Single swaps in a minibinder against a Planctomycetaceae winged helix-turn-helix protein

The target is a winged helix-turn-helix domain-containing protein from a Planctomycetaceae bacterium.

Target sequence: MRQTDFADRSRDEQIGAIAGTIWQFLNSNDQVSASKLVKEIEGSRDLIMQGIGWLAREGKLEFIAKQKGKQRQLIRLK

Starting binder sequence: SYEEELEELVRELEASIETTPTFEEFLQKANPILDKIERRRAEGGDAEFLERMRAKADELIAEYIFYLEEAAAAAAANQ

In silico complex, binder last:
């Protein structure tokens, strides 16, 4: 197979691409846990983690505590 | 070397996950490292090494988010 655009990208470019995928998932799913993001997004765990960190560092995410009786942390787009 | 310095800073950030109380405080620890990476990139440092260090720092931010999720779940289960 000749060069593919994903496999031949720099690490920064790969993180940007997976961050975009994560953003689109959150746009369609309102509130999800970090565990659900890693479970549902296709890609290596390390790359998905790096994409989450990128969005968080860019101020794109907010964290929501739920709820009386059972505590959870969820993520959504700001 | 700057490489050893950055590796040490990233290791210290990782070690702070379980002792940092809030996401904002974790970012305040991470941001100086990211600034140093960008300075070294502008000064002609090893691009592959610096990309790896930035990727690791982003990964640690996500690991901190997972830590908060797990801590919240543990608190609910223990009470």
């Amino acid at each position: 197979m000749r060069q593919t655009d994903f496999a031949d990208r720099s690490r920064d470019e790969q993180i940007g691409a997976i961050a975009g995928t994560i953003w689109q998932f959150l746009n369609s799913n309102d509130q999800v846990s970090a565990s659900k993001l890693v479970k549902e997004i296709e890609g290596s765990r390390d790359l998905i983690m790096q994409g989450i960190g990128w969005l968080a560092r860019e101020g794109k995410l907010e964290f929501i505590a739920k709820q009386k009786g059972k505590q959870r942390q969820l993520i959504r787009l700001k | 070397s700057y490489e050893e310095e950055l590796e040490e800073l990233v290791r210290e950030l990782e070690a702070s996950i379980e002792t940092t109380p809030t996401f904002e405080e974790f970012l305040q620890k991470a941001n100086p490292i990211l600034d140093k990476i960008e300075r070294r990139r502008a000064e002609g440092g090893d691009a592959e090494f610096l990309e790896r260090m930035r990727a690791k720092a982003d990964e640690l931010i996500a690991e901190y988010i997972f830590y908060l999720e797990e801590a919240a779940a543990a608190a609910a289960a223990n009470q």

All structures and effects on binding are computed estimates, and none has been tested experimentally.

The first mutant carries E51→Q in binder helix 3, where the glutamate hydrogen-bonds to the backbone of target R11 and rests against the like-charged target D12. In the model, the swap appears to compromise binding, so the starting design remains the baseline. Q51 only grazes target D8, and binder R41 and R54 lose their salt bridges to target D12. Those losses probably outweigh any relief of charge repulsion.

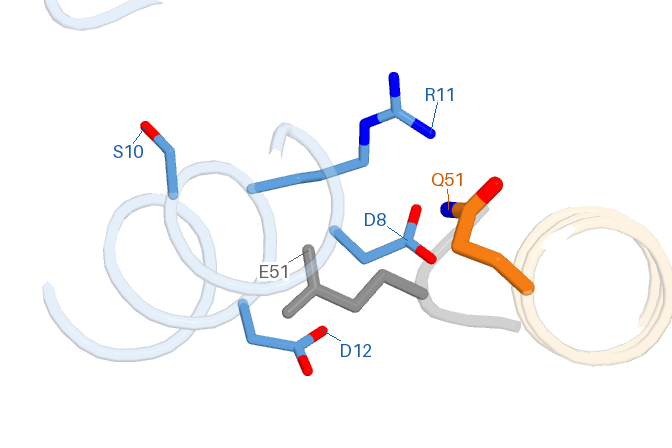
E51→Q, with the old side chain in gray, the new one in orange, and target D8, S10, R11 and D12 in blue. In every panel, a dashed line is a polar contact in that particular model; the description keeps to bonds found in a majority of the models.

F66→S replaces a helix 3 ring that lies against target A34, S35, V38 and M49. The expectation is that this swap greatly weakens binding. The mutant cannot be placed reliably on the target, plausibly because a small polar serine leaves a largely hydrophobic patch uncovered.

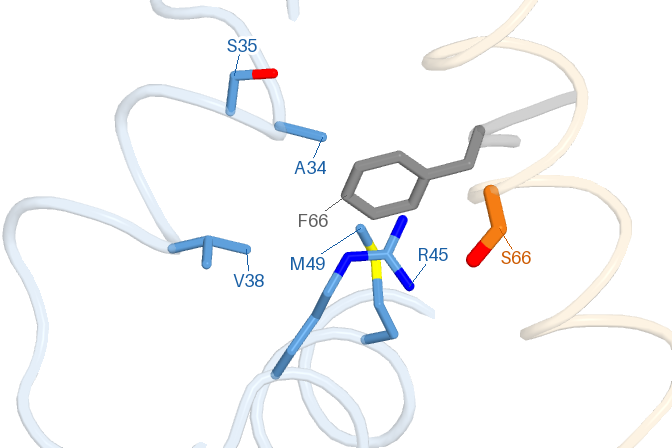
F66→S beside target A34, S35, V38, R45 and M49.

A72→E puts a charge late in helix 3, where the alanine touches target Q71. The predicted verdict is strongly detrimental. E72 hydrogen-bonds to the backbone of target Q73, but distant contacts rearrange: target R57 trades binder D58 and I61 for N31 and D35, and binder R54 loses its salt bridge to target D12. The new bond may come at the price of a shifted helix.

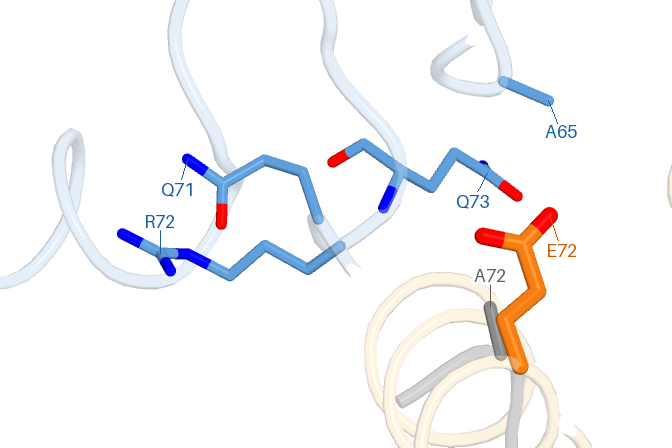
A72→E with target Q71, R72 and Q73.

A62→F enlarges a residue in the middle of helix 3 that nestles against target M49 and I52. Compared with the baseline, modeled binding is far weaker. No dependable bound structure emerges, which suggests that a space suited to a methyl group cannot hold a phenyl ring.

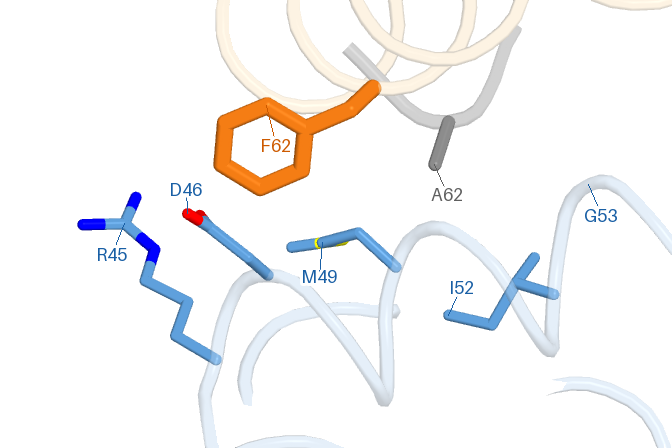
A62→F near target M49, I52 and G53.

E69→M removes a helix 3 carboxylate that hydrogen-bonds to the backbone of target A34 and S35 and to the S35 side chain. Applied to this design, it yields a much looser predicted binder. M69 lies against target F63 and Q73 instead, while binder F23, E63 and F66 each lose contact with part of the site. Methionine cannot reproduce the hydrogen bonds, which likely hold this end of the helix in register.

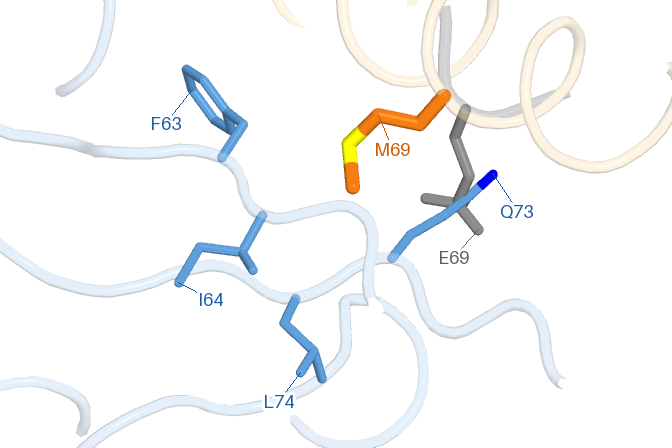
E69→M with target F63, I64, Q73 and L74, the old binder superimposed on the new pose.

I61→L changes the branching of a helix 3 residue that contacts target G53 and R57. By the calculations, it appears to compromise binding severely. L61 keeps both partners, although binder A55 parts from target R11 and Q50. These contacts do not readily explain so large a penalty.

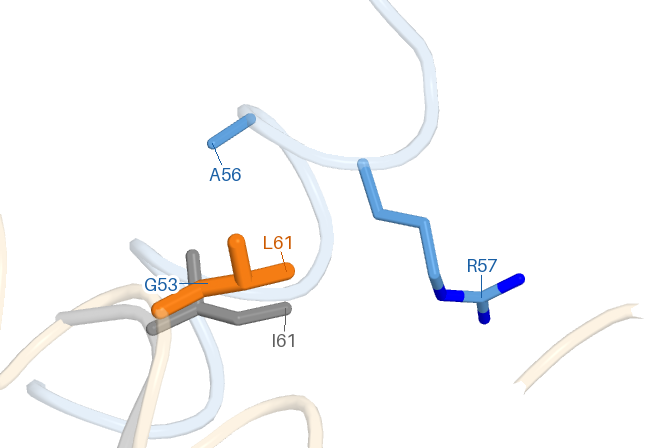
I61→L alongside target G53, A56 and R57.

A55→V adds bulk where helix 3 meets target R11 and Q50. The swap is expected to weaken binding substantially. V55 only brushes those residues, binder R41 loses its salt bridge to target D12, and binder R54 leaves target W54. A β-branched side chain may fit poorly here, and valine also favors helices less than alanine does.

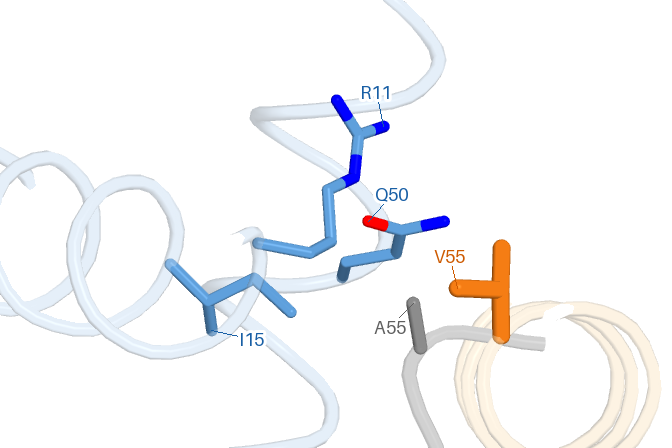
A55→V with target R11, I15 and Q50.

I65→F alters a helix 3 residue whose side chain meets target F63 and whose backbone hydrogen-bonds to target Q73. The computed verdict is highly detrimental. The model finds no convincing placement for the mutant, perhaps because the rigid ring is too large for the space isoleucine fills.

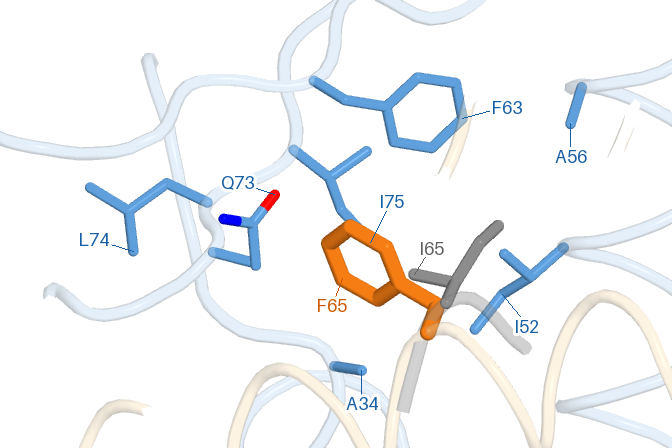
I65→F among target A34, I52, F63, Q73 and I75.

E51→D shortens the acidic side chain that reaches the backbone of target R11 and touches target D12. Against the baseline, predicted binding is weaker. D51 stays near the negative charge of target D12 but loses the hydrogen bond and packing, and the salt bridge from binder R41 disappears. Aspartate seems to keep the cost of the charge without the reach that compensates for it.

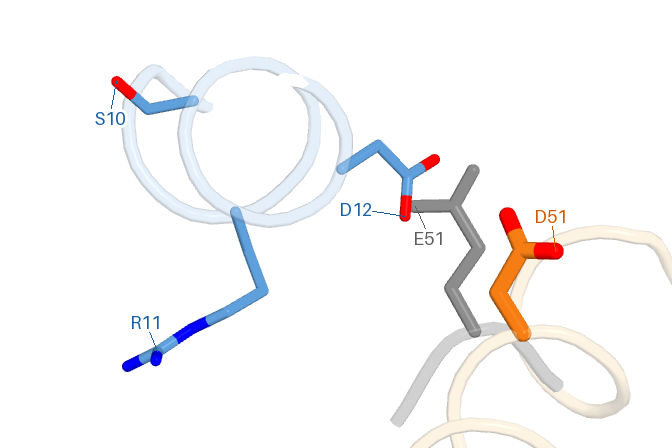
E51→D next to target S10, R11 and D12.

D58→E lengthens a helix 3 residue that sits against target Q50, G53 and W54 and forms a salt bridge with target R57. The swap yields a far looser binder in the model. Its bound position is uncertain, but a longer charged side chain may be hard to accommodate on this close-fitting surface.

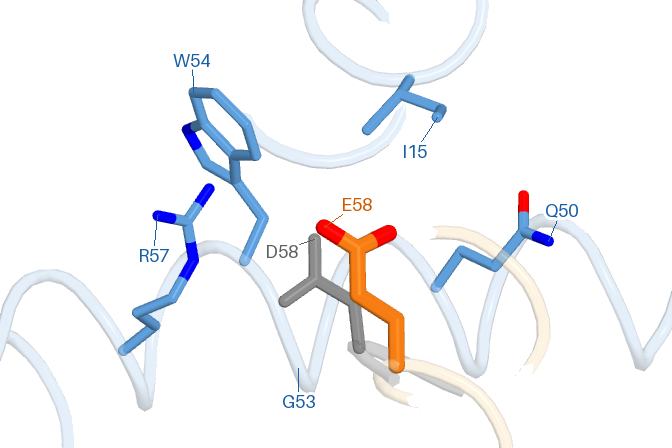
D58→E with target I15, Q50, G53, W54 and R57.

A73→N introduces an amide toward the end of helix 3, where alanine makes only glancing contact with target Q71. According to the prediction, it appears to boost binding, and this mutant becomes the baseline. N73 hydrogen-bonds to the backbone of target R72, and binder A72 settles against the same residue. A short polar group probably suits this edge because it can reach the target loop without crowding the central contacts.

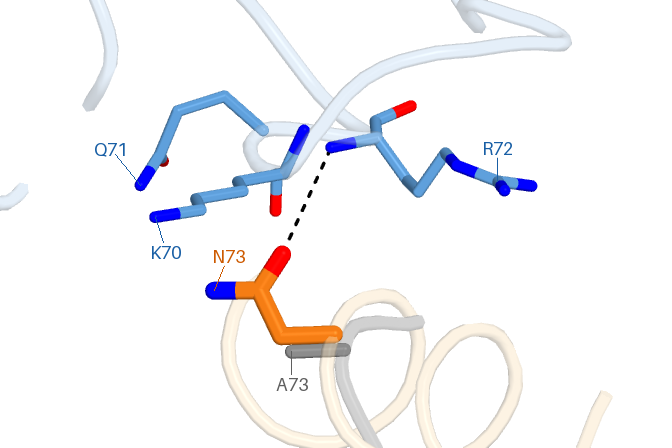
A73→N beside target K70, Q71 and R72.

I65→K, made on the new baseline, places a positive charge where isoleucine contacts target F63. The swap is expected to weaken binding sharply. No reliable complex is obtained, consistent with the cost of burying a charge against a nonpolar surface.

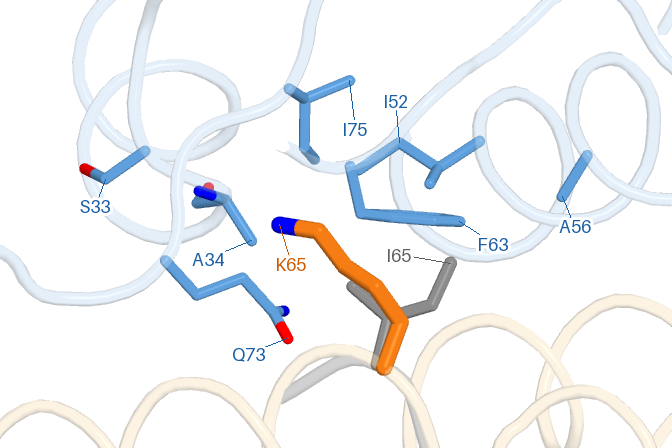
I65→K with target A34, I52, F63 and I75, the mutant superimposed on the earlier design's pose.

E51→M removes the charge from a residue that, in this baseline, lies against target S10 and D12. The modeled verdict is strongly detrimental. M51 contacts target R11 instead, and binder E59 loses its hydrogen bond to target Q50. Taken with the glutamine and aspartate mutants, this suggests that the position needs both glutamate's length and its carboxylate.

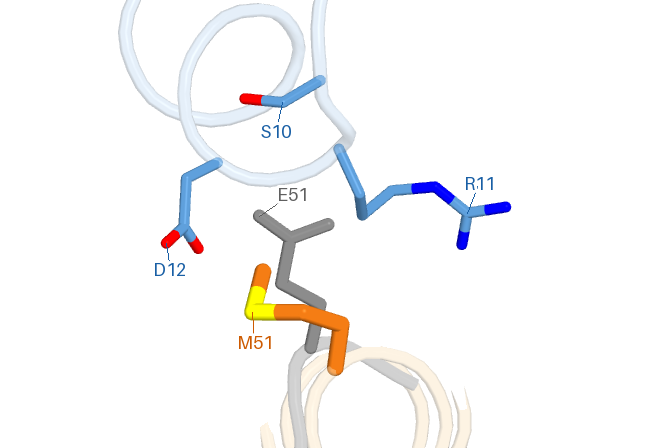
E51→M near target S10, R11 and D12.

E59→L replaces a helix 3 glutamate that hydrogen-bonds to target Q50 and lies close to the like-charged target D46. Relative to the baseline, computed binding is stronger, and the swap is carried forward with A73→N. L59 rests against target M49 and Q50, and binder D58 adds packing with target R57. Nonpolar contact and relief of repulsion probably more than repay the lost hydrogen bond.

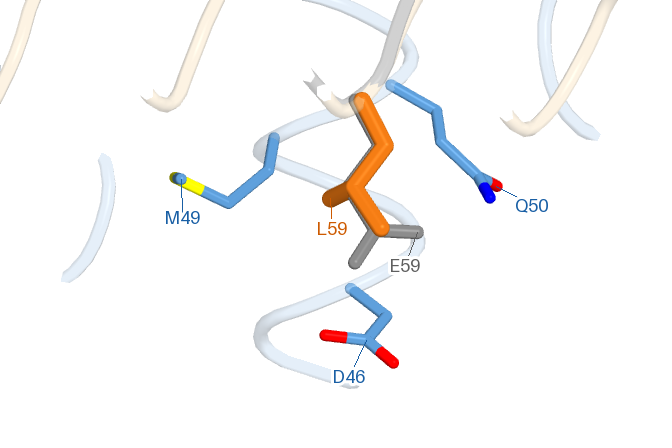
E59→L with target D46, M49 and Q50.

I65→W puts the largest aromatic side chain at the position facing target F63. Applied to the baseline, it yields a much looser predicted binder. W65 spreads across target S33, A34, L37, I52, F63, L74 and I75, but binder D58 loses its hold on target W54 and R57. The indole may lever the helix out of position, so that extra local contact comes with a poorer overall fit.

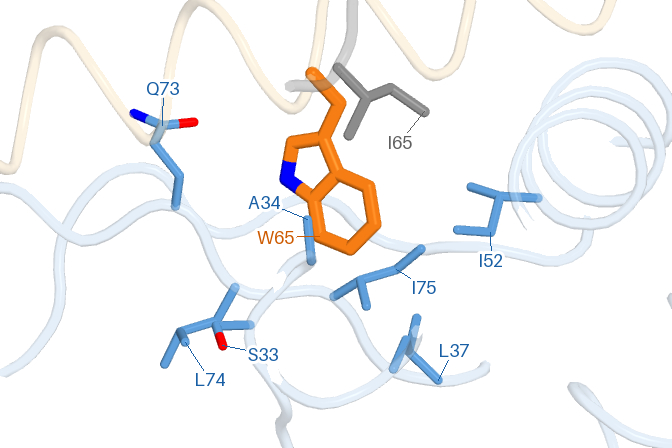
I65→W among target S33, A34, L37, I52, L74 and I75.

F66→W enlarges the ring that covers target A34, S35, V38 and M49. In the model it appears to be neutral, and the baseline keeps phenylalanine. W66 covers the same patch. Binder E63 gains a salt bridge to target R45 but approaches target D46, while binder F23, E51 and I61 lose some packing. The patch seems to accept either aromatic residue, with the other changes roughly canceling.

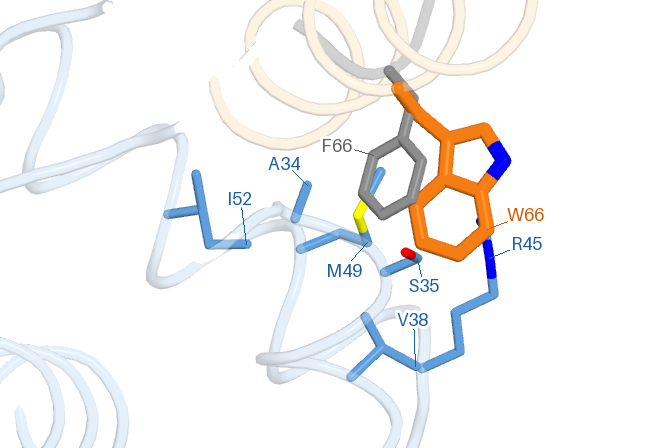
F66→W beside target A34, S35, V38, R45 and M49.

D58→L removes the aspartate that contacts target Q50, G53 and W54 and pairs with target R57. The prediction is that this swap strengthens binding, and it joins the baseline. L58 lies against target I15, Q50 and W54, while target R57 finds a hydrogen bond from N31 and a salt bridge from D35 in binder helix 2. Leucine probably suits the nonpolar surface better than either acid, and the arginine still has a charged partner.

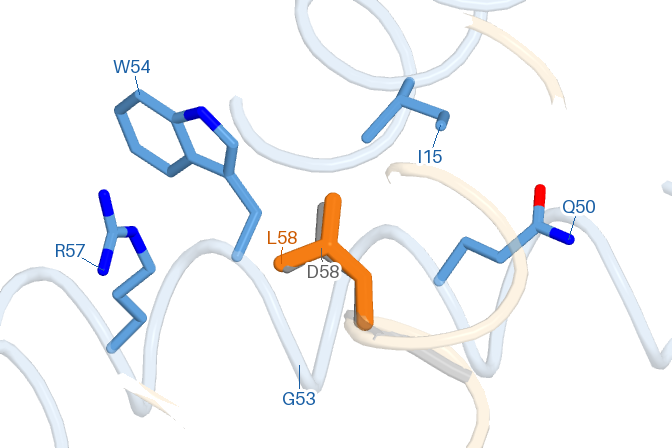
D58→L with target I15, Q50, G53, W54 and R57.

A55→Y places a large ring where alanine now only skims target R11, I15 and Q50. Set against the baseline, predicted binding is weaker, and the swap is not kept. Y55 contacts target R11, D12 and I15 and hydrogen-bonds to target D12 and, through its backbone, target Q50. However, binder R41 loses its salt bridge to target D12, and binder E51 lets go of target R11. Tyrosine seems to displace interactions worth more than those it adds.

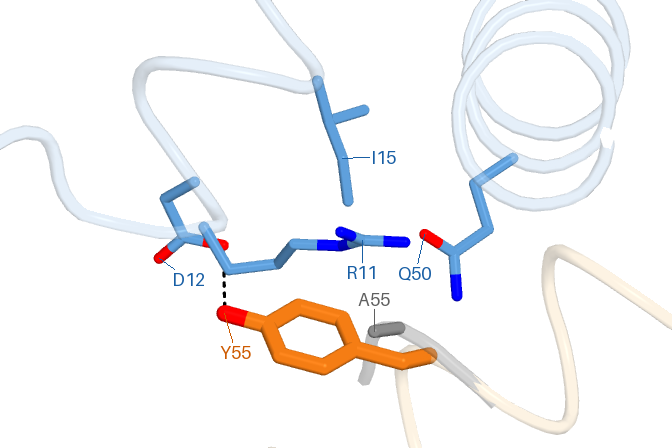
A55→Y near target R11, D12, I15 and Q50.

The best design is D58→L + E59→L + A73→N, which has a confidently modeled interface and is predicted to bind far better than the start.

Final binder sequence: SYEEELEELVRELEASIETTPTFEEFLQKANPILDKIERRRAEGGDAEFLERMRAKALLLIAEYIFYLEEAANAAAANQ

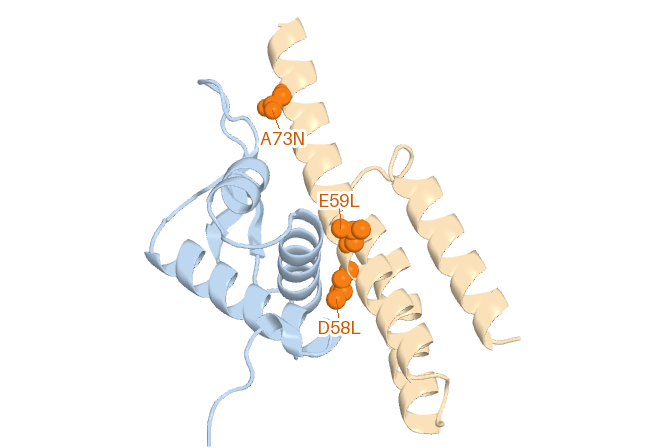
The final complex, with the target in pale blue, the binder in pale orange and the side chains that differ from the start as orange spheres.

The predictions favor a binder whose helix 3 presents a closely fitted nonpolar face. Binder L58 covers target I15 and W54, and L59 meets target M49 and Q50 without placing a negative charge beside target D46. Binder position 62 favors a small alanine, and position 66 an aromatic ring, either phenylalanine or tryptophan. Isoleucine is preferred over leucine at binder position 61, and over aromatic residues or lysine at 65.

Around that face, the predictions favor specific polar contacts: binder E51, R41 and R54 at target R11 and D12, binder E69 at target A34 and S35, and binder N31 and D35 at target R57. Asparagine is favored at binder position 73, although its hydrogen bond to target R72 is not seen in the final model, leaving the reason uncertain. The models argue against added bulk at binder positions 55, 62 and 65, glutamate at 58 or 72, and swaps that gain local contacts by giving up the polar anchors on either side of the nonpolar face.